The target is 4a-hydroxytetrahydrobiopterin dehydratase from Planctomycetota.

Target sequence: MTERKRCKPCEGGVPKLTPAEAVEQGKETPLWEIDDESLAITRTFKCNRFTDAVELINKIAEIAEDQGHHPDLHLTGYRNLKVLLTTHAISGLSENDFIVAGDIDRVCGS

Starting antibody Fv, with heavy chain (HC) and light chain (LC) each numbered sequentially: VH: QVQLVQSGAEVKKPGSSVKVSCKASGYDFSEYRMHWVRQAPGQGLEWIGWIYPEFDAIEYNEKFKGKATITADESTNTAYMELSSLRSEDTAVYYCARAKRTSPDAYWGQGTLVTVSS VL: DIQMTQSPSTLSASVGDRVTITCRSSQSLLVKPNLYYLEWYQQKPGKAPKLLIYKASSLASGVPARFSGSGSGTEFTLTISSLQPDDFATYYCFQQYASPLTFGQGTKVEVK

The predicted pose of the binder on its target:
């Protein structure tokens, strides 16, 4: 039984991951692409319908509010959702980004 | 063609400030970090910080926090670096650079000489 | 902070010589197998730096094949297989692995 990981508040100075640490964390979320500058991770969803994309956005919103860590959501072409995670307070990636990515993957049945 | 064109040389008195500009063209300005690097006369290269407009992200070398303020204007594709409370040791050439670590291409501005003298 | 130490600081050489410059980092720059965020730059007086090598061993665009980079972990080298007149310059290593990003102190290659 794997417990769900919890994000840590960014105000306390969460550690910025090195490129090697981001690669290691990314093994748990292989569907997410790590930015070449280690600034963000992204996953793109091509939904069937506009309402399917909006439903996914709402599920992600619930995760983000529960974790206190919010992705960027880019809905284009009525059904293409790009989800981008970064930690603005440190201008880079933290463990929080990978925690939320993992939560999103579980909601999507990955 | 990627180009970074910097503002001209400045001569400043101690205690004043200066704002160096770096106008980018030939690429999507918001999608890349813009670095600032200085080189004091006869000295090596020293990284100041970067700005990444797409993410509203900035990172400074701790040595330059409080001295340098990096900003960008996406509407004009221009990055800026302001140096405050200038002292003689701030005399240097200041470069902007787009230097993505996975790219075979790096682009540097021509450099801006800032001279601080009484 | 990752310290980058170059050796030698100055190198006297003649056209045709094989030149090797070393750069040592205070921490490993390994990202994943065969990937290091280590760069080499060339700079001539009054000019901006020019990228020669990125990712420790990859040749930058338009750079002559006589330049090569190698190394791993904490020790990296720039090699010029046969020095040309255009190669008299100062060379810097640069790490983009972790902030603050840091340059080596430079190696000046000058006419013997």
């Amino acid at each position: 039984m794997t417990e769900r990981k919890r994000c840590k508040p960014c105000e306390g100075g969460v550690p910025k991951l090195t490129p090697a640490e981001a690669v290691e964390q990314g093994k748990e979320t292989p569907l997410w692409e790590i930015d070449d500058e280690s600034l963000a991770i992204t996953r793109t969803f091509k939904c069937n319908r506009f309402t399917d994309a909006v439903e996914l956005i709402n599920k992600i919103a619930e995760i983000a509010e529960d974790q206190g860590h919010h992705p960027d959501l880019h809905l284009t072409g009525y059904r293409n959702l790009k989800v981008l995670l970064t930690t603005h307070a440190i201008s880079g990636l933290s463990e929080n980004d990978f925690i939320v990515a993992g939560d999103i993957d579980r909601v999507c049945g990955s | 063609q990627v180009q970074l064109v910097q503002s001209g040389a400045e001569v400043k008195k101690p205690g004043s400030s200066v704002k160096v500009s770096c106008k980018a063209s030939g690429y999507d300005f918001s999608e890349y970090r813009m670095h600032w690097v200085r080189q004091a006369p006869g000295q090596g290269l020293e990284w100041i910080g970067w700005i990444y407009p797409e993410f509203d992200a900035i990172e400074y070398n701790e040595k330059f926090k409080g001295k340098a303020t990096i900003t960008a204007d996406e509407s004009t594709n221009t990055a800026y670096m302001e140096l405050s409370s200038l002292r003689s040791e701030d005399t240097a050439v200041y470069y902007c650079a787009r230097a993505k670590r996975t790219s075979p291409d790096a682009y540097w501005g021509q450099g801006t000489l800032v001279t601080v003298s009484s | 902070d990752i310290q980058m130490t170059q050796s030698p600081s100055t190198l006297s050489a003649s056209v045709g010589d094989r030149v090797t410059i070393t750069c040592r980092s205070s921490q490993s720059l390994l990202v994943k197998p065969n990937l290091y965020y280590l760069e080499w730059y060339q700079q001539k007086p009054g000019k901006a730096p020019k990228l020669l090598i990125y990712k420790a061993s990859s040749l930058a665009s338009g750079v002559p094949a006589r330049f090569s980079g190698s190394g791993s972990g904490t020790e990296f080298t720039l090699t010029i297989s046969s020095l040309q007149p255009d190669d008299f310059a100062t060379y810097y290593c640069f790490q983009q692995y972790a902030s603050p990003l840091t340059f080596g102190q430079g190696t000046k290659v000058e006419v013997k």

All structures and binding outcomes here are computed predictions, and none comes from an experiment.

The first step makes three edits: HC glutamate 31 to aspartate, HC phenylalanine 55 to arginine and LC tyrosine 97 to glutamate. HC Glu31 has no stable contact with the target. HC Phe55 rests against target Ala40 and Leu84 and forms a backbone hydrogen bond to His88, while LC Tyr97 hydrogen-bonds to target Thr18 and lies along Thr18, Pro19 and Ala20.

The modelled interaction gets much weaker, so the starting design remains the parent, the best design so far and the basis for further edits. HC Asp31 also makes no lasting contact, and HC Arg55 trades the old contacts for a salt bridge to target Asp35. LC Glu97 hydrogen-bonds to target Thr18 and the Ala20 backbone but packs only against Pro19. Replacing two aromatic rings with charges probably sacrifices too much nonpolar contact, though the edits cannot be judged separately.

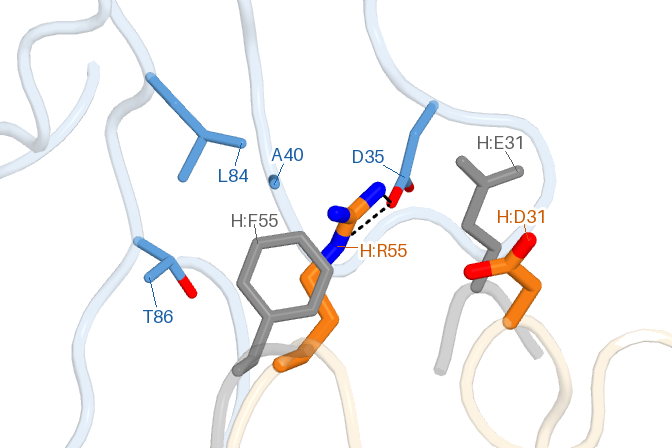
HC phenylalanine 55 to arginine and glutamate 31 to aspartate are shown with target Asp35, Ala40, Leu84 and Thr86, with old side chains in gray, new ones in orange and target residues in blue. Dashes in these pictures mark polar contacts in a single prediction; a bond that most other predictions lack is treated as absent in the text.

Step 2 changes LC valine 31 to tyrosine. The valine, in CDR-L1, touches Pro19 in a target helix. The variant is a far poorer predicted binder and is set aside. It has no reliable placement on the target, so its contacts are unknown, but a bulky ring may not fit where the small valine sits.

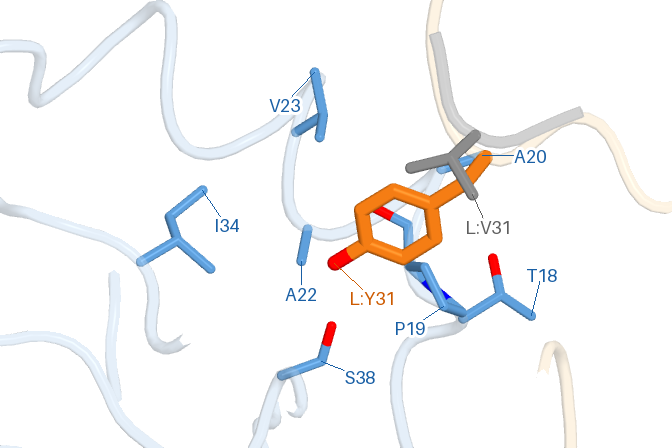
LC valine 31 to tyrosine is overlaid on the parent's pose, near target Thr18, Pro19, Ala20 and Val23.

Step 3 combines HC arginine 101 to phenylalanine, LC valine 31 to asparagine and LC tyrosine 37 to tryptophan. HC Arg101, in CDR-H3, packs and forms a salt bridge with target Glu37, and hydrogen-bonds to Ser38 and the backbone of Asp36 and Glu37. Both LC residues contact target Pro19.

Together the edits are predicted to be strongly deleterious, and the parent stays. No dependable complex emerges. Phenylalanine cannot supply the arginine's charge or side-chain hydrogen bonds, but disturbing the contacts with target Pro19 could matter as much.

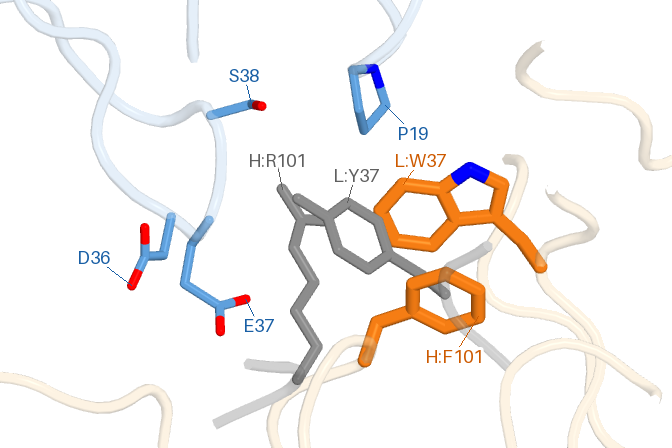
HC arginine 101 to phenylalanine and LC tyrosine 37 to tryptophan appear with target Pro19, Asp36, Glu37 and Ser38.

In step 4, the edit is LC valine 31 to methionine, again replacing a contact with target Pro19. It is computed to be highly unfavorable and is dropped. The binding geometry is uncertain. Since methionine is nonpolar too, hydrophobicity alone seems insufficient, and the position may need valine's compact, branched shape.

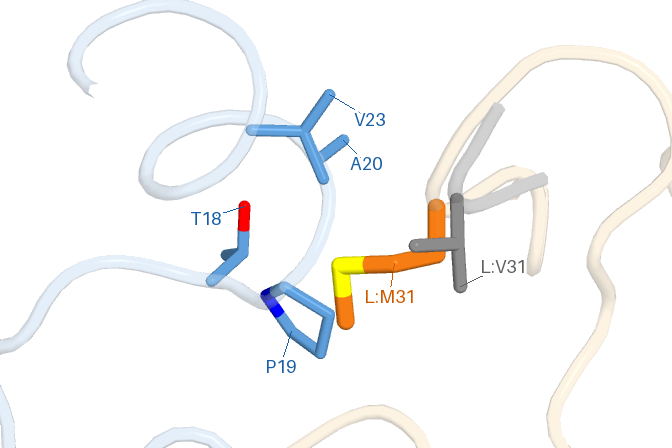
LC valine 31 to methionine is superimposed on the parent's pose, beside target Thr18, Pro19, Ala20 and Val23.

Step 5 takes LC tyrosine 97 to leucine, replacing the CDR-L3 ring that spans target Thr18, Pro19 and Ala20. Predicted binding falls sharply, and the tyrosine is kept. The variant cannot be positioned with confidence. Leucine lacks both the flat ring and a hydroxyl for bonding to target Thr18, and either loss could contribute.

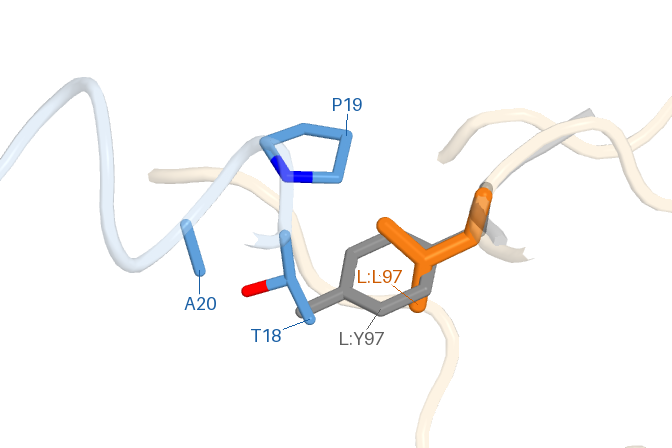
LC tyrosine 97 to leucine is placed on the parent's pose, with target Thr18, Pro19 and Ala20.

Step 6 makes three HC edits: arginine 33 to lysine, tyrosine 52 to phenylalanine and arginine 101 to tyrosine. HC Arg33 lies against target Glu37 and Leu39, and binds Glu37 through a salt bridge and a hydrogen bond to its backbone. HC Tyr52 touches target Leu39, and HC Arg101 engages target Asp36 through Ser38.

The result is a much poorer predicted binder, leaving the parent in place. There is no trustworthy pose to inspect. Two of the edits are chemically conservative, but all three affect partners of the same target loop, so their costs may add up.

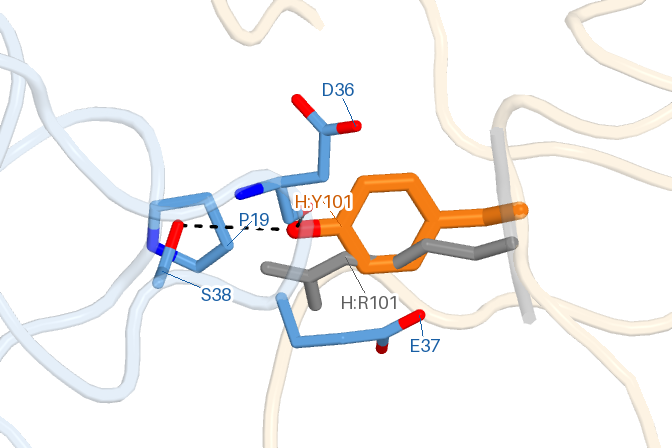
HC arginine 101 to tyrosine is drawn with target Pro19, Asp36, Glu37 and Ser38.

Step 7 changes HC alanine 57 to methionine in CDR-H2, where the alanine reaches only target Ser91. The edit is predicted to be beneficial, and this variant becomes the parent. HC Met57 keeps that contact and extends to target Thr86 and His88. The long, flexible side chain probably covers loop surface that a methyl group leaves open. That appears to outweigh two small losses at target Glu37: the hydrogen bond from HC Arg33 and the packing of HC Lys100.

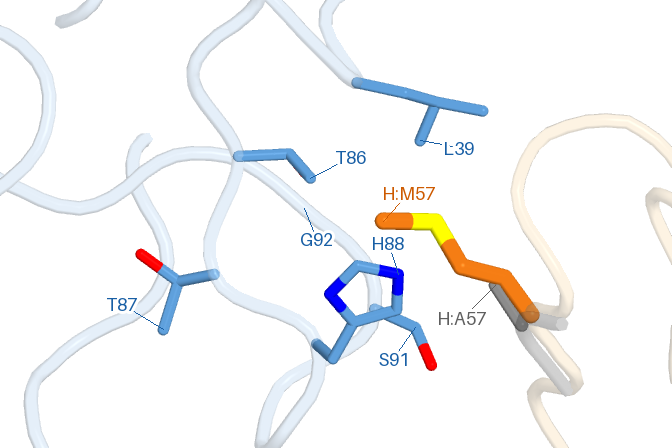
HC alanine 57 to methionine is shown among target Leu39, Thr86, Thr87, His88, Ser91 and Gly92.

Step 8 brings together HC arginine 33 to serine, HC glutamate 59 to arginine and LC tyrosine 97 to leucine. HC Arg33 contacts target Leu39 and pairs with Glu37, HC Glu59 forms a salt bridge with target Lys16, and LC Tyr97 covers target Thr18 through Ala20.

The modelled interaction gets far weaker, and none of the edits is kept. The complex is too uncertain to interpret. HC Arg59 might repel target Lys16, but the leucine edit was very costly alone in step 5 and could account for the whole result.

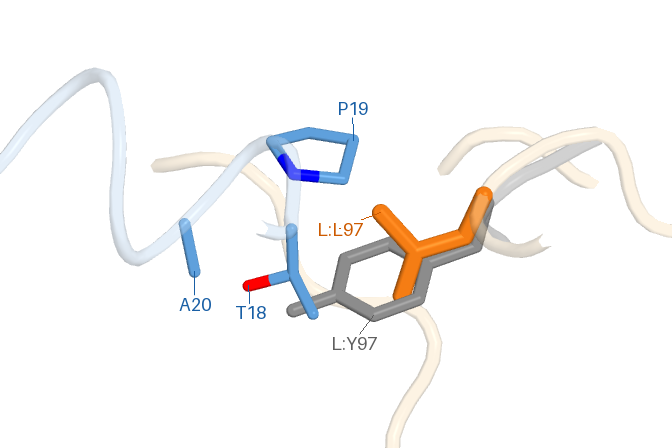
LC tyrosine 97 to leucine is overlaid on the parent's pose, next to target Thr18, Pro19 and Ala20.

Step 9 edits HC tryptophan 50 to threonine. The tryptophan's ring contacts both target Leu39 and Ser91. This change is computed to be very unfavorable, so the parent stands. HC Thr50 makes no persistent contact, HC Met57 loses target Thr86, and HC Lys100 shifts to target Glu37, giving up its salt bridge with Asp36. The large ring seems to bridge two target loops and steady neighboring contacts, which threonine is too short to do.

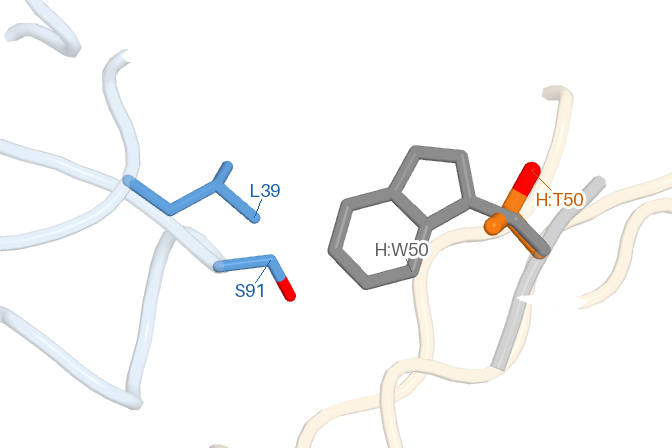
HC tryptophan 50 to threonine is seen with target Leu39 and Ser91.

Step 10 introduces HC arginine 33 to isoleucine, HC alanine 99 to isoleucine and LC glutamine 96 to histidine. HC Arg33 has its salt bridge to target Glu37 and packs against Glu37 and Leu39, whereas the other two have no regular target contact.

The variant is a better predicted binder and takes over as the parent, with all three edits. HC Ile33 rests against target Glu37, which HC Ile99 and LC His96 only graze. The salt bridge from position 33 is gone, and HC Phe55 loses contact with target Leu39, Ala40 and His88. These contacts do not readily explain the gain. A closer fit around target Glu37 is possible, but no single edit can be credited.

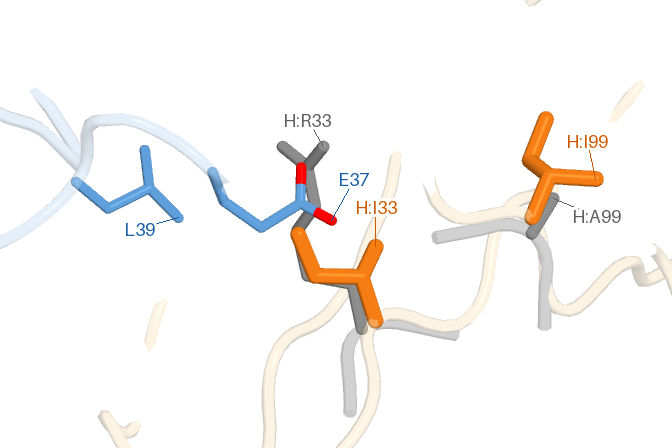
HC arginine 33 to isoleucine and alanine 99 to isoleucine are drawn with target Glu37 and Leu39.

Step 11 changes LC tyrosine 97 to alanine, removing the side chain that bonds to target Thr18 and covers Pro19 and Ala20. It is predicted to be deleterious and is not retained. LC Ala97 only brushes target Thr18 and Pro19, and HC Arg101 loses its hydrogen bond to target Ser38. Losing the ring and hydroxyl is the likely cause. The penalty is milder than with leucine, although on a different parent, so side-chain size alone seems a poor guide here.

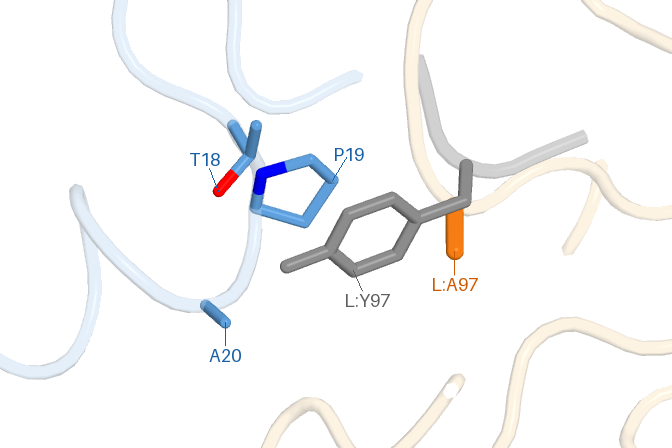
LC tyrosine 97 to alanine is shown facing target Thr18, Pro19 and Ala20.

Step 12 pairs HC tyrosine 52 to methionine with LC tyrosine 97 to lysine. The first tyrosine touches target Leu39, and the second target Thr18 through Ala20. The pair is computed to be strongly unfavorable, and the parent is unchanged. No credible binding pose results. Flexible chains may be poor substitutes for these rings, though the earlier results at LC position 97 suggest that the lysine alone could be responsible.

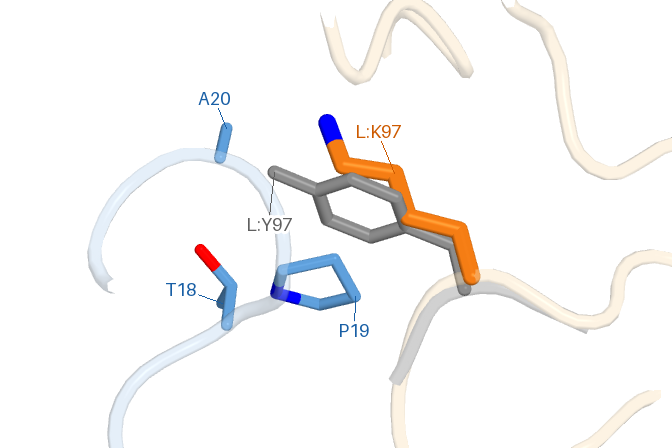
LC tyrosine 97 to lysine appears beside target Thr18, Pro19 and Ala20.

In step 13, the edit is HC threonine 102 to serine. The threonine packs against target Asp36 and hydrogen-bonds to it. The change is predicted to be neutral, so the parent is retained. HC Ser102 makes only faint contact with target Asp36, and HC Lys100 loses its packing and salt bridge there. HC Arg101, however, gains a backbone hydrogen bond to target Glu37, which may compensate.

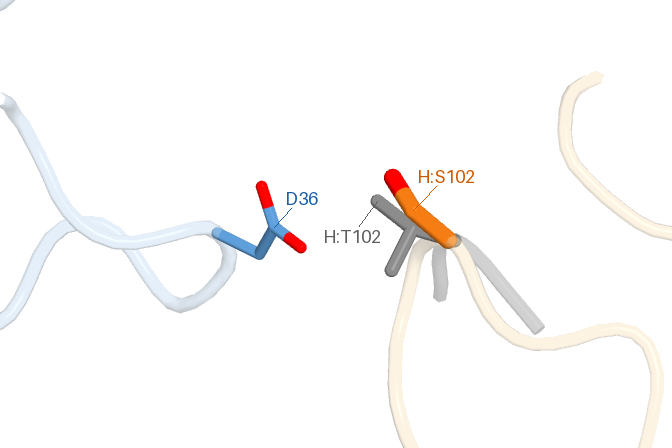
HC threonine 102 to serine is shown with target Asp36.

Step 14 combines HC phenylalanine 55 to leucine with HC threonine 102 to serine. In this parent, HC Phe55 touches only Leu84 on a target strand, and HC Thr102 packs and bonds with target Asp36. The modelled interaction gets stronger, and both edits pass into a new parent.

HC Leu55 keeps the contact with target Leu84 and restores the backbone hydrogen bond to His88. HC Ser102 hydrogen-bonds to target Asp36 through both side chain and backbone. HC Arg101 adds packing against target Asp36 and a backbone bond to Glu37, while HC Lys100 stops packing against Asp36. Since serine alone was neutral, the leucine probably drives the gain or cooperates with it, perhaps because a smaller nonpolar side chain lets the loops settle closer.

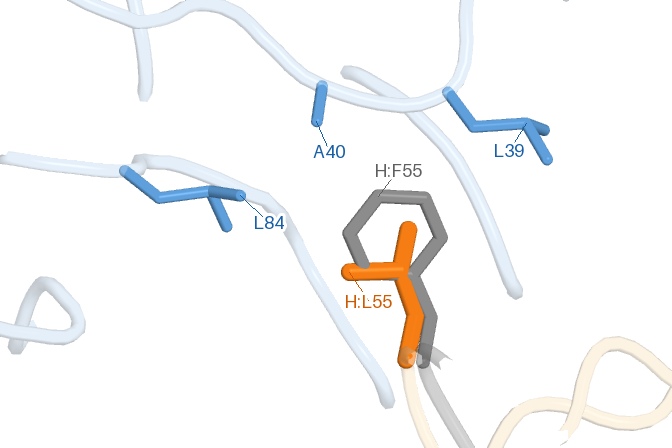
HC phenylalanine 55 to leucine is drawn with target Leu39, Ala40 and Leu84.

Step 15 changes HC arginine 101 to tyrosine. The arginine packs against target Asp36 and Glu37, forms a salt bridge with Glu37, and hydrogen-bonds to all three residues from Asp36 to Ser38. The variant is a poorer predicted binder and is discarded.

HC Tyr101 merely rests against target Asp36. Neighbors add contacts there, including a hydrogen bond from LC Tyr37 to its backbone, but HC Ser102 loses its backbone bond and HC Met57 loses target Thr86. This acidic loop evidently favors a positive group with several hydrogen-bond donors, which also fits steps 3 and 6.

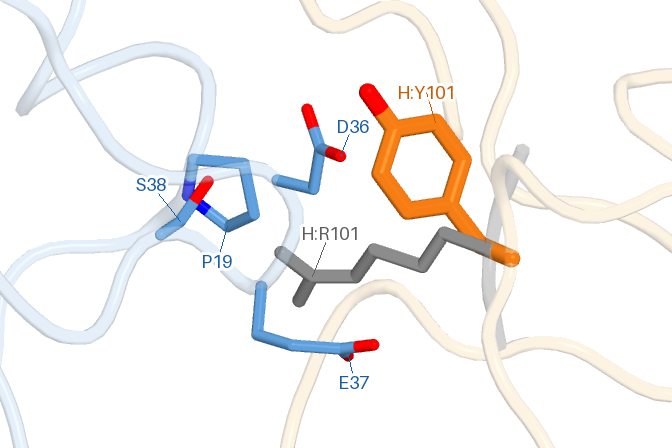
HC arginine 101 to tyrosine is seen near target Pro19, Asp36, Glu37 and Ser38.

Step 16 makes the edits HC methionine 57 to alanine and LC tyrosine 97 to glutamate. The methionine contacts target Thr86, His88 and Ser91, and the tyrosine target Thr18 through Ala20. The combination is predicted to be highly deleterious, and the parent holds. HC Ala57 reaches only target Ser91, and LC Glu97 only target Pro19. HC Trp50 loses target Ser91, while the HC Lys100 salt bridge and HC Arg101 packing at target Asp36 disappear. Shrinking two contact patches at once probably loosens the whole interface.

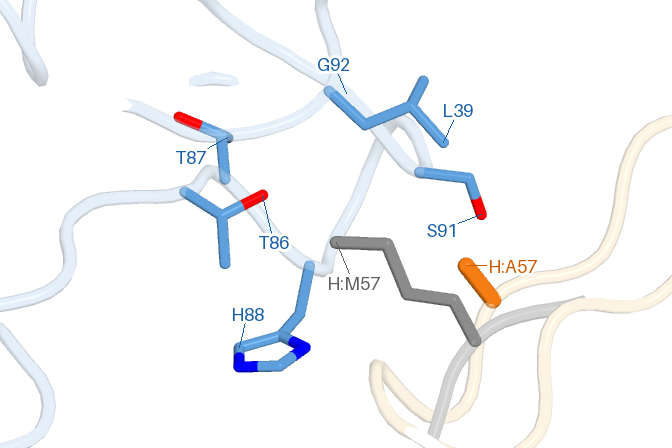
HC methionine 57 to alanine is shown with target Leu39, Thr86, Thr87, His88, Ser91 and Gly92.

The best design overall is the one from step 14, a far better predicted binder than the start, with a confidently modelled interface. It carries HC Ile33, Leu55, Met57, Ile99 and Ser102, together with LC His96.

Its sequence is: VH: QVQLVQSGAEVKKPGSSVKVSCKASGYDFSEYIMHWVRQAPGQGLEWIGWIYPELDMIEYNEKFKGKATITADESTNTAYMELSSLRSEDTAVYYCARIKRSSPDAYWGQGTLVTVSS VL: DIQMTQSPSTLSASVGDRVTITCRSSQSLLVKPNLYYLEWYQQKPGKAPKLLIYKASSLASGVPARFSGSGSGTEFTLTISSLQPDDFATYYCFQHYASPLTFGQGTKVEVK

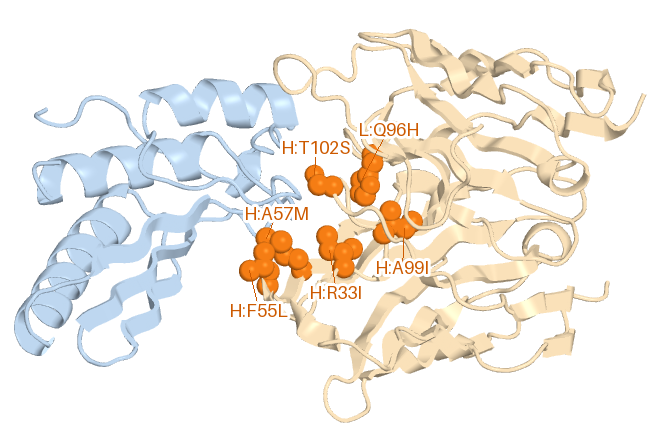
The whole final complex is shown with the target in pale blue, the binder in pale orange and the side chains that differ from the start as orange spheres.

The predictions favor a binder that covers three patches on this target. At the acidic loop from target Asp36 to Ser38, they favor arginine at HC 101, supported by HC Lys100 and a small hydroxyl-bearing residue at HC 102. A second arginine at HC 33 is dispensable, at least when isoleucine replaces it alongside HC Ile99 and LC His96.

Around target Leu39, Leu84 and the loop from Thr86 to Ser91, the preference is for nonpolar packing: the large ring of HC Trp50, the reach of HC Met57 and, with HC Ser102, leucine at HC 55. HC Tyr52, the HC Ile58 backbone bond to target Ser91 and the nearby HC Glu59 salt bridge to target Lys16 persist, though none is tested alone.

At target Thr18 through Ala20, the predictions favor tyrosine at LC 97 and compact valine at LC 31, with LC Tyr37 also touching Pro19. They argue against replacing LC Tyr97, enlarging LC Val31, shrinking HC Trp50 or exchanging HC Arg101 for an aromatic ring.